Substitutions in a nanobody against a Spo0A homolog

Target, a stage 0 sporulation protein A homolog from Bacillota: MKILLFDDHRIFGESLSKLLEDWDAISICHYVSNETEFWNILSVDEWDIVLLDVNLRDQSKNSGIDLIEKIYNKKPKTKVAMLSSYDMPVYRQEALKRGAVSYIDKSASADELVKKLTAISKGHKSTTPPLLDPLTDREAEIIKAIGTGKTKHEIAQELYISERTLYNHIQSIYDKLGAKNAIEAYNKAIALGYITPLI

Starting nanobody, numbered sequentially rather than by an antibody scheme: EVQLVESGGGLVQAGGSLGLSCSASGLIFSESIMGWYRQAPGKQREFVARILYKGKTDYADTVKGRFTISRDNAKNTVYLQMNSLKPEDTAVYYCSSLARGSGIYWGQGTLVTVSS

Structure prediction before any mutation:
Amino acid sequence: MKILLFDDHRIFGESLSKLLEDWDAISICHYVSNETEFWNILSVDEWDIVLLDVNLRDQSKNSGIDLIEKIYNKKPKTKVAMLSSYDMPVYRQEALKRGAVSYIDKSASADELVKKLTAISKGHKSTTPPLLDPLTDREAEIIKAIGTGKTKHEIAQELYISERTLYNHIQSIYDKLGAKNAIEAYNKAIALGYITPLI
Amino acid sequence: EVQLVESGGGLVQAGGSLGLSCSASGLIFSESIMGWYRQAPGKQREFVARILYKGKTDYADTVKGRFTISRDNAKNTVYLQMNSLKPEDTAVYYCSSLARGSGIYWGQGTLVTVSS
């Protein structure tokens, strides 16, 4: 199988690509460190799997998740698998929804990774339990706004809803997250991936 | 600066053979994936063959069994032996190099014309 690895962490990308090429099942694993090189290489060759990092520093606001549909538009036969340092269920769900065939933890052993890549090349998809009772788009907007320190009045005005309607959304957020207060809800939203922490 | 210089292109009759070579400089050749691509007039550049630093090879389906890629790390040179040539093989042939964490580098190309 032919693998294109896109990750902005050079030591990881160089080491992983070199390691993967020691396996008979992998004819090539080429590593690129930036998006311009990625698109150039993708355009001139056929790849079985794109291994795509979720967090691409060169795109400070964008995740690798934003590239999934663009890759399929250019190369509809190429399969996209995500790599992540953290298991964030919301990011996993979004990646799979956009057509990624797998979401792989970077802490996986080389043997585990090759098994997953081999299964992907044979047409198997990663199964992931769905989020139990996910936030709606409106609820996700609200939990983000609470995290910025805006008052309920300010949030209600910006979203063009009454404060009573906002209160109902907040209670739904607390119920869905299993939270007792705004601090707990905010921390759980970060852990699930609804909110990207400042780093 | 990476430089790739192809040679050996020319005119050949269908069913004939031709050998291409590519001299590389400005790179660590023993750690580079070397390859050949081709571009016919009005078409996109397409993969032909590659050879990894450990000698593993990969070919496009259209050239398997007819073309052979090889490398000489001592001479910093990659070769493409083309046998049983067809008119469809007519193209500009480009040498390529890939190093980990970088993009693809291209030579200037050498024209191969296969007459019927």
């Amino acid at each position: 199988m032919k693998i294109l690895l896109f990750d902005d962490h050079r030591i990881f990308g160089e080491s992983l690509s070199k390691l993967l090429e020691d396996w008979d099942a992998i004819s090539i694993c080429h590593y690129v460190s930036n998006e311009t090189e990625f698109w150039n290489i993708l355009s001139v060759d056929e790849w079985d799997i794109v291994l795509l990092d979720v967090n691409l520093r060169d795109q400070s606001k964008n995740s690798g998740i934003d590239l999934i549909e663009k890759i399929y538009n250019k190369k509809p036969k190429t399969k996209v698998a995500m790599l992540s340092s953290y298991d964030m269920p919301v990011y996993r769900q979004e990646a799979l929804k956009r057509g990624a065939v797998s979401y792989i933890d970077k802490s996986a052993s080389a043997d585990e990774l090759v098994k997953k890549l081999t299964a992907i090349s044979k047409g198997h998809k990663s199964t992931t339990p769905p989020l139990l009772d996910p936030l709606t788009d409106r609820e996700a907007e609200i939990i983000k706004a609470i995290g910025t320190g805006k008052t309920k009045h300010e949030i209600a005005q910006e979203l063009y809803i009454s404060e009573r309607t906002l209160y109902n959304h907040i209670q739904s957020i607390y119920d869905k997250l299993g939270a007792k207060n705004a601090i707990e809800a905010y921390n759980k939203a970060i852990a699930l991936g609804y909110i990207t922490p400042l780093i | 600066e990476v430089q790739l210089v192809e040679s050996g292109g020319g005119l050949v009759q269908a069913g004939g053979s031709l050998g291409l070579s590519c001299s590389a400089s400005g790179l660590i050749f023993s750690e580079s994936i070397m390859g050949w691509y081709r571009q016919a007039p009005g078409k996109q550049r397409e993969f032909v063959a590659r050879i990894l630093y450990k000698g593993k090879t990969d070919y496009a389906d259209t050239v398997k069994g007819r073309f052979t890629i090889s490398r000489d790390n001592a001479k910093n040179t990659v070769y493409l032996q083309m046998n049983s040539l067809k008119p469809e093989d007519t193209a500009v042939y480009y040498c390529s190099s890939l190093a980990r964490g970088s993009g693809i580098y291209w030579g200037q190309g050498t024209l191969v014309t296969v007459s019927s």

The site centred on the target's strand from I28 to V32, flanked by one helix carrying S17, K18, E21 and D22 and another carrying E37, I41 and V44, with D45 in a nearby loop. All structures and binding changes here were computed, and none was checked by measurement. Each mutant was made from the best design so far, the incumbent, and compared with it.

The predicted effect of R100Y with G101F, in the binder's CDR3, was much weaker binding. R100 had hydrogen-bonded to target S17 and formed a salt bridge with E21, while G101 had paired backbone to backbone with target Y31. The mutant had no reliable pose, perhaps because the rings crowded this close approach.

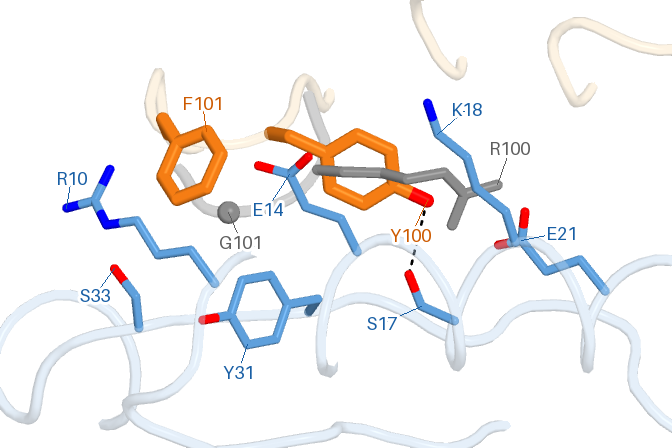
R100Y and G101F near target S17, E21 and Y31, with old side chains gray, new ones orange and target residues blue. Only one of the repeated predictions is pictured each time, with dashes for its possible hydrogen bonds; some don't hold up in repeat predictions, and the text doesn't count them.

With R50K and K56Y in CDR2, the binder was expected to bind far worse. R50 had rested on target I28 and formed a salt bridge with D45, and K56 had hydrogen-bonded to the backbone of target I26. No convincing complex emerged. Lysine keeps the charge but lacks arginine's reach and flat guanidinium group, though either substitution could have been responsible.

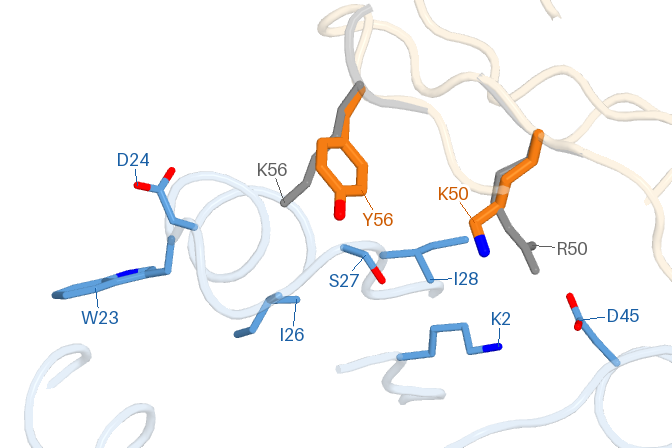
R50K and K56Y laid onto the earlier pose, beside target I26, I28 and D45.

Carrying L98H and R100H, the binder was about unchanged in predicted binding. Position 98 kept target H30 but lost I41. H100 traded the salt bridge with target E21 for a hydrogen bond and reached the Y31 backbone. That may have offset the losses, which included hydrogen bonds from binder Y37 and S102. The starting design stayed.

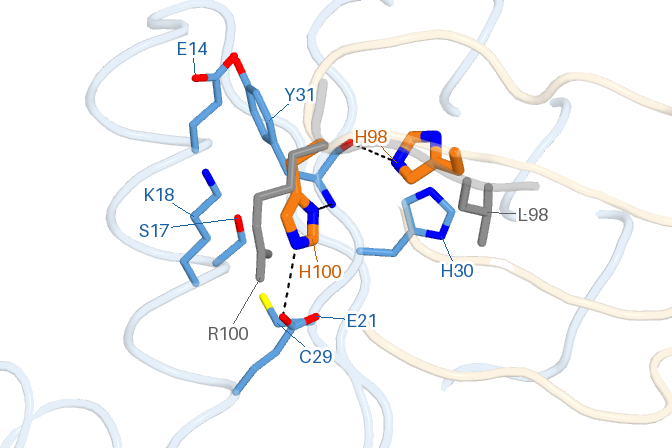
L98H and R100H with target E21, H30 and Y31.

Introducing R100N and G103H sharply lowered the expected affinity. R100's contacts along the target helix and G103's backbone hydrogen bond to target E37 gave way to an uncertain pose. Asparagine may have been too short, or histidine too bulky for the loop.

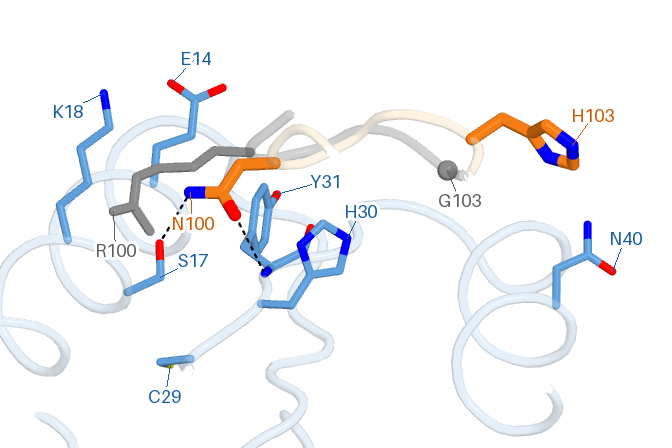
R100N and G103H near target S17, K18 and N40.

The binder carrying R100Q and S102G was predicted to bind better, and it became the incumbent. Q100 gave up the salt bridge but hydrogen-bonded to target H30 and the backbone of C29 and Y31, a job that suits an amide able to both donate and accept. G102 preserved serine's backbone bond to H30, and binder Y53 settled against target K18. Neither substitution was tested alone.

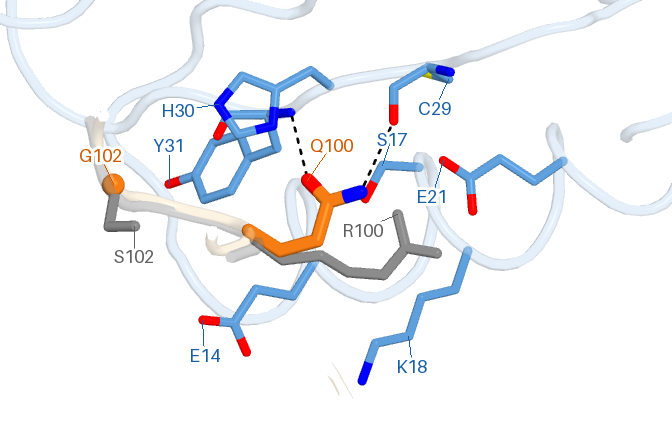
R100Q and S102G with target C29, H30 and Y31.

What I33G with R50L did to modelled binding was reduce it greatly. Both original side chains had lain against target I28, and R50 also supplied the salt bridge to D45. With that cover thinned and the charge gone, the mutant found no dependable pose.

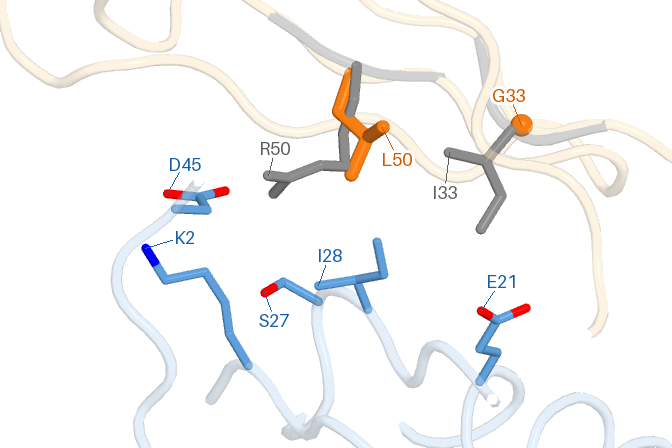
I33G and R50L laid onto the earlier pose, near target I28 and D45.

The expected effect of L52V and G103A was weaker binding. L52 had packed against target E21, which the shorter valine only grazed. A103, like the incumbent's glycine, hardly met target E37. Binder G102 lost its bond to H30 and W106 its contact with target V44, suggesting a subtly altered fit.

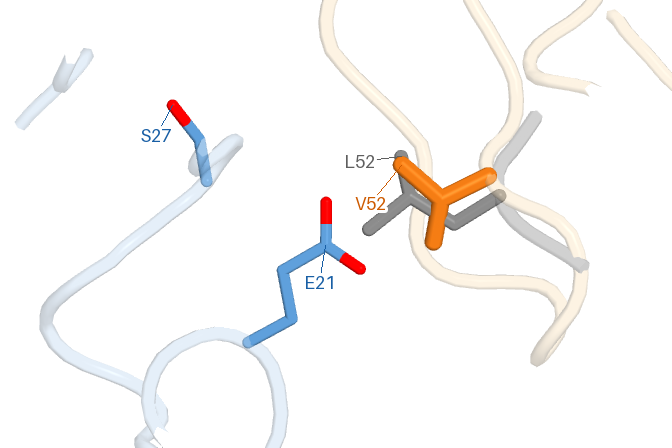
L52V beside target E21 and S27.

With L98M alone, the binder was predicted to bind better. In the incumbent, leucine packed only against target H30, whereas methionine reached I41 as well. Its longer, flexible, nonpolar chain apparently filled that space well enough to outweigh the loss of binder Q100's hydrogen bond to H30. This became the incumbent.

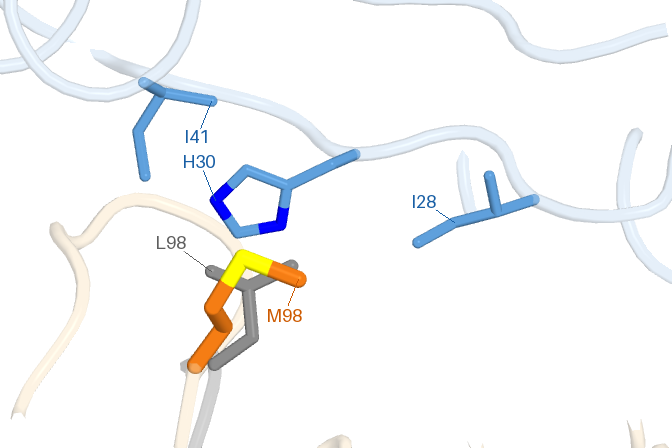
L98M among target I28, H30 and I41.

Carrying G102N and I104F, the binder was badly impaired in predicted binding. F104 added target V44 to the I41 contact that isoleucine had made, but N102 lost the backbone bond to target H30 and only skimmed R10 and E37. Binder Q100 exchanged its bond to S17 for one to H30. The extra nonpolar contact apparently did not make up for a disturbed loop.

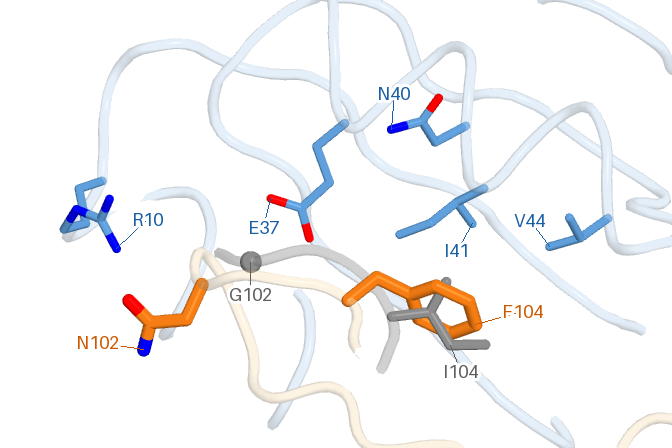
G102N and I104F near target R10, E37, I41 and V44.

Introducing Y53S and G101T greatly lowered the expected affinity. Y53 had packed against target K18 and hydrogen-bonded to E21, while serine held no lasting contact. T101 leaned on target Y31 but lost glycine's backbone bonds to Y31 and S33, and binder Q100 also let go of the strand's backbone. A branched side chain probably obstructed that pairing.

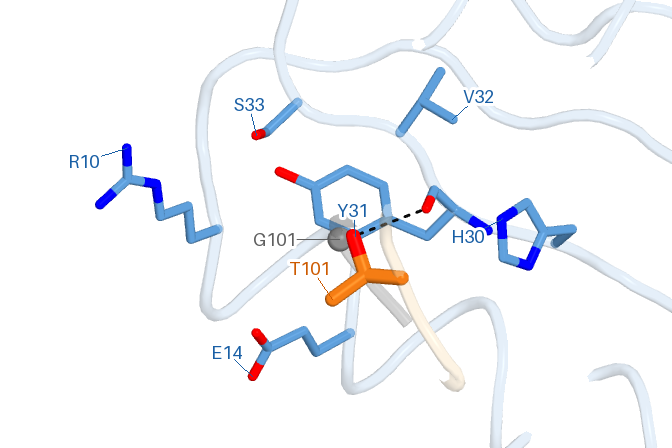
G101T alongside target Y31, V32 and S33.

The mutant with A99E and G102R was computed to bind less well than the incumbent. E99, like alanine, only brushed target H30 and Y31, and R102 retained the backbone bond to H30. Binder Q100 regained its bond to H30 while D58 left target S27. These small changes did not clearly explain the decline.

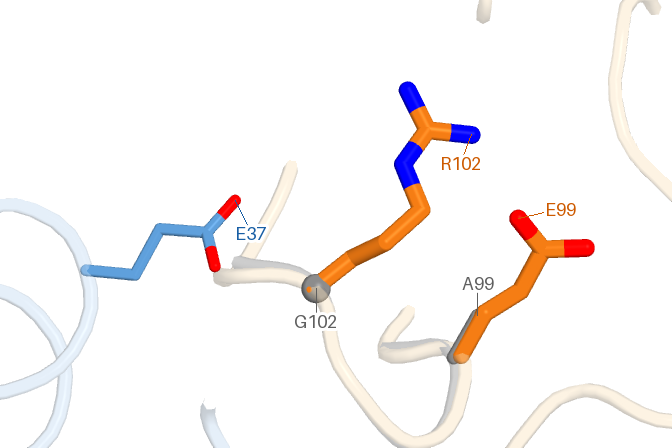
A99E and G102R with target E37.

What I33T with A99K did to modelled binding was improve it, making this the incumbent. T33 had less contact with target I28 than isoleucine did, and K99 only grazed target H30, so the contacts did not account for the gain. Added positive charge might suit a site with many acidic residues, but that is conjecture.

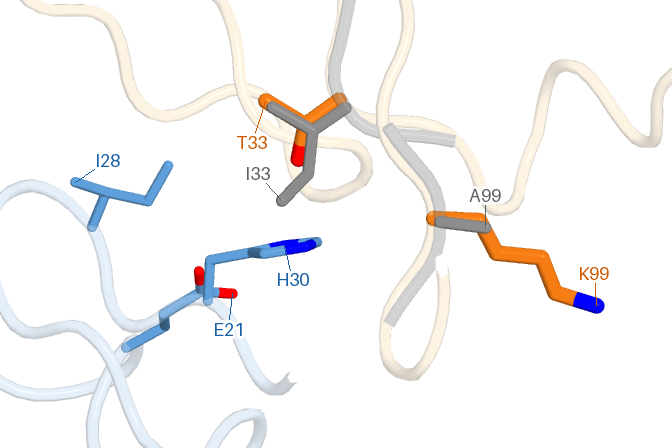
I33T and A99K near target E21, I28 and H30.

The predicted effect of T33S and R50L was much weaker binding. Threonine's light touch on target I28 disappeared, as did arginine's packing there and its salt bridge to D45. Neither new residue held a stable contact and the binder shifted position, consistent with the loss of an anchor.

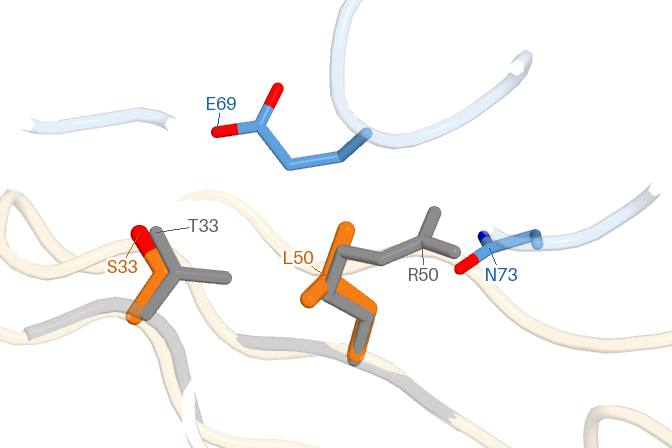
T33S and R50L, with the old binder laid onto the new pose and target E69 and N73 drawn.

With Y53W and M98E, the binder was expected to bind far worse. W53 kept tyrosine's contact with target K18. E98 hydrogen-bonded to target H30 but gave up I41, and binder R50 ended up close to the like-charged target K2. Histidine at 98 had also lost I41 with no net harm in its mutant, so placing a negative charge in this partly nonpolar spot may have been the greater problem.

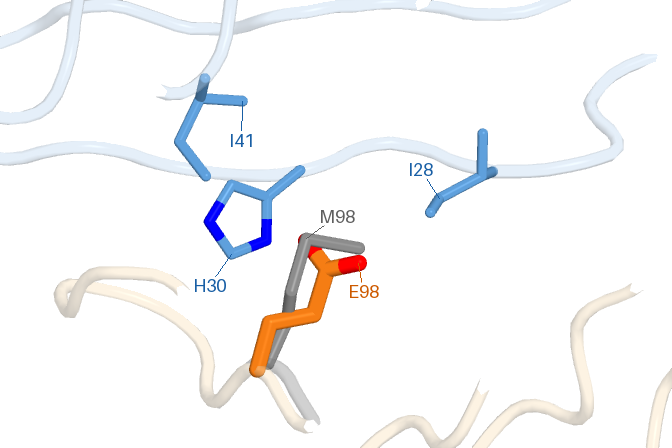
M98E among target I28, H30 and I41.

Carrying R50M alone, the binder was severely impaired in predicted binding. Methionine still packed against target I28 but could not pair with D45. This pointed to arginine's charged end as the important part, and the earlier lysine mutant hinted that charge alone might not suffice.

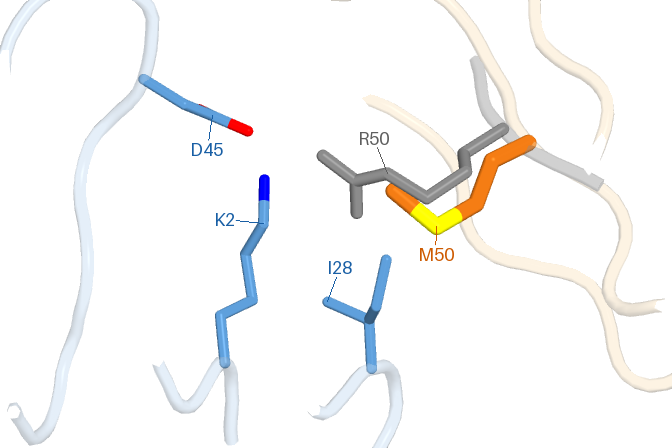
R50M beside target K2, I28 and D45.

The best design overall carried I33T, L98M, A99K, R100Q and S102G. It had a confidently modelled interface and was predicted to bind far better than the start.

Its sequence: EVQLVESGGGLVQAGGSLGLSCSASGLIFSESTMGWYRQAPGKQREFVARILYKGKTDYADTVKGRFTISRDNAKNTVYLQMNSLKPEDTAVYYCSSMKQGGGIYWGQGTLVTVSS

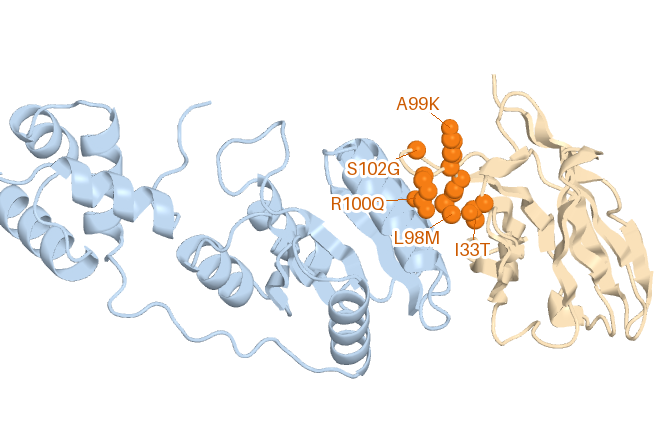
The final complex, with the target pale blue, the binder pale orange and side chains that differ from the start as orange spheres.

For this target, the predictions favor arginine at binder position 50, lying over target I28 and paired with D45. Every mutant that replaced it fared far worse. They also favor a compact CDR3 running along the target strand, with Q100 bonding to the C29 and Y31 backbone and to S17 and E21, and glycines at 101 and 102 bonding to Y31 and H30. Nonpolar M98, I104 and W106 suit the patch formed by target H30, I41 and V44. In CDR2, the favored design kept L52 against target E21, Y53 against K18, K54 paired with D22, and K56 bonded to the backbone around W23 and I26.

The predictions argue against a negative charge at 98, larger side chains at 101 to 103, and shorter ones at 52 or 53. Those warnings all came from paired substitutions, so they are less certain than the case for R50 and M98.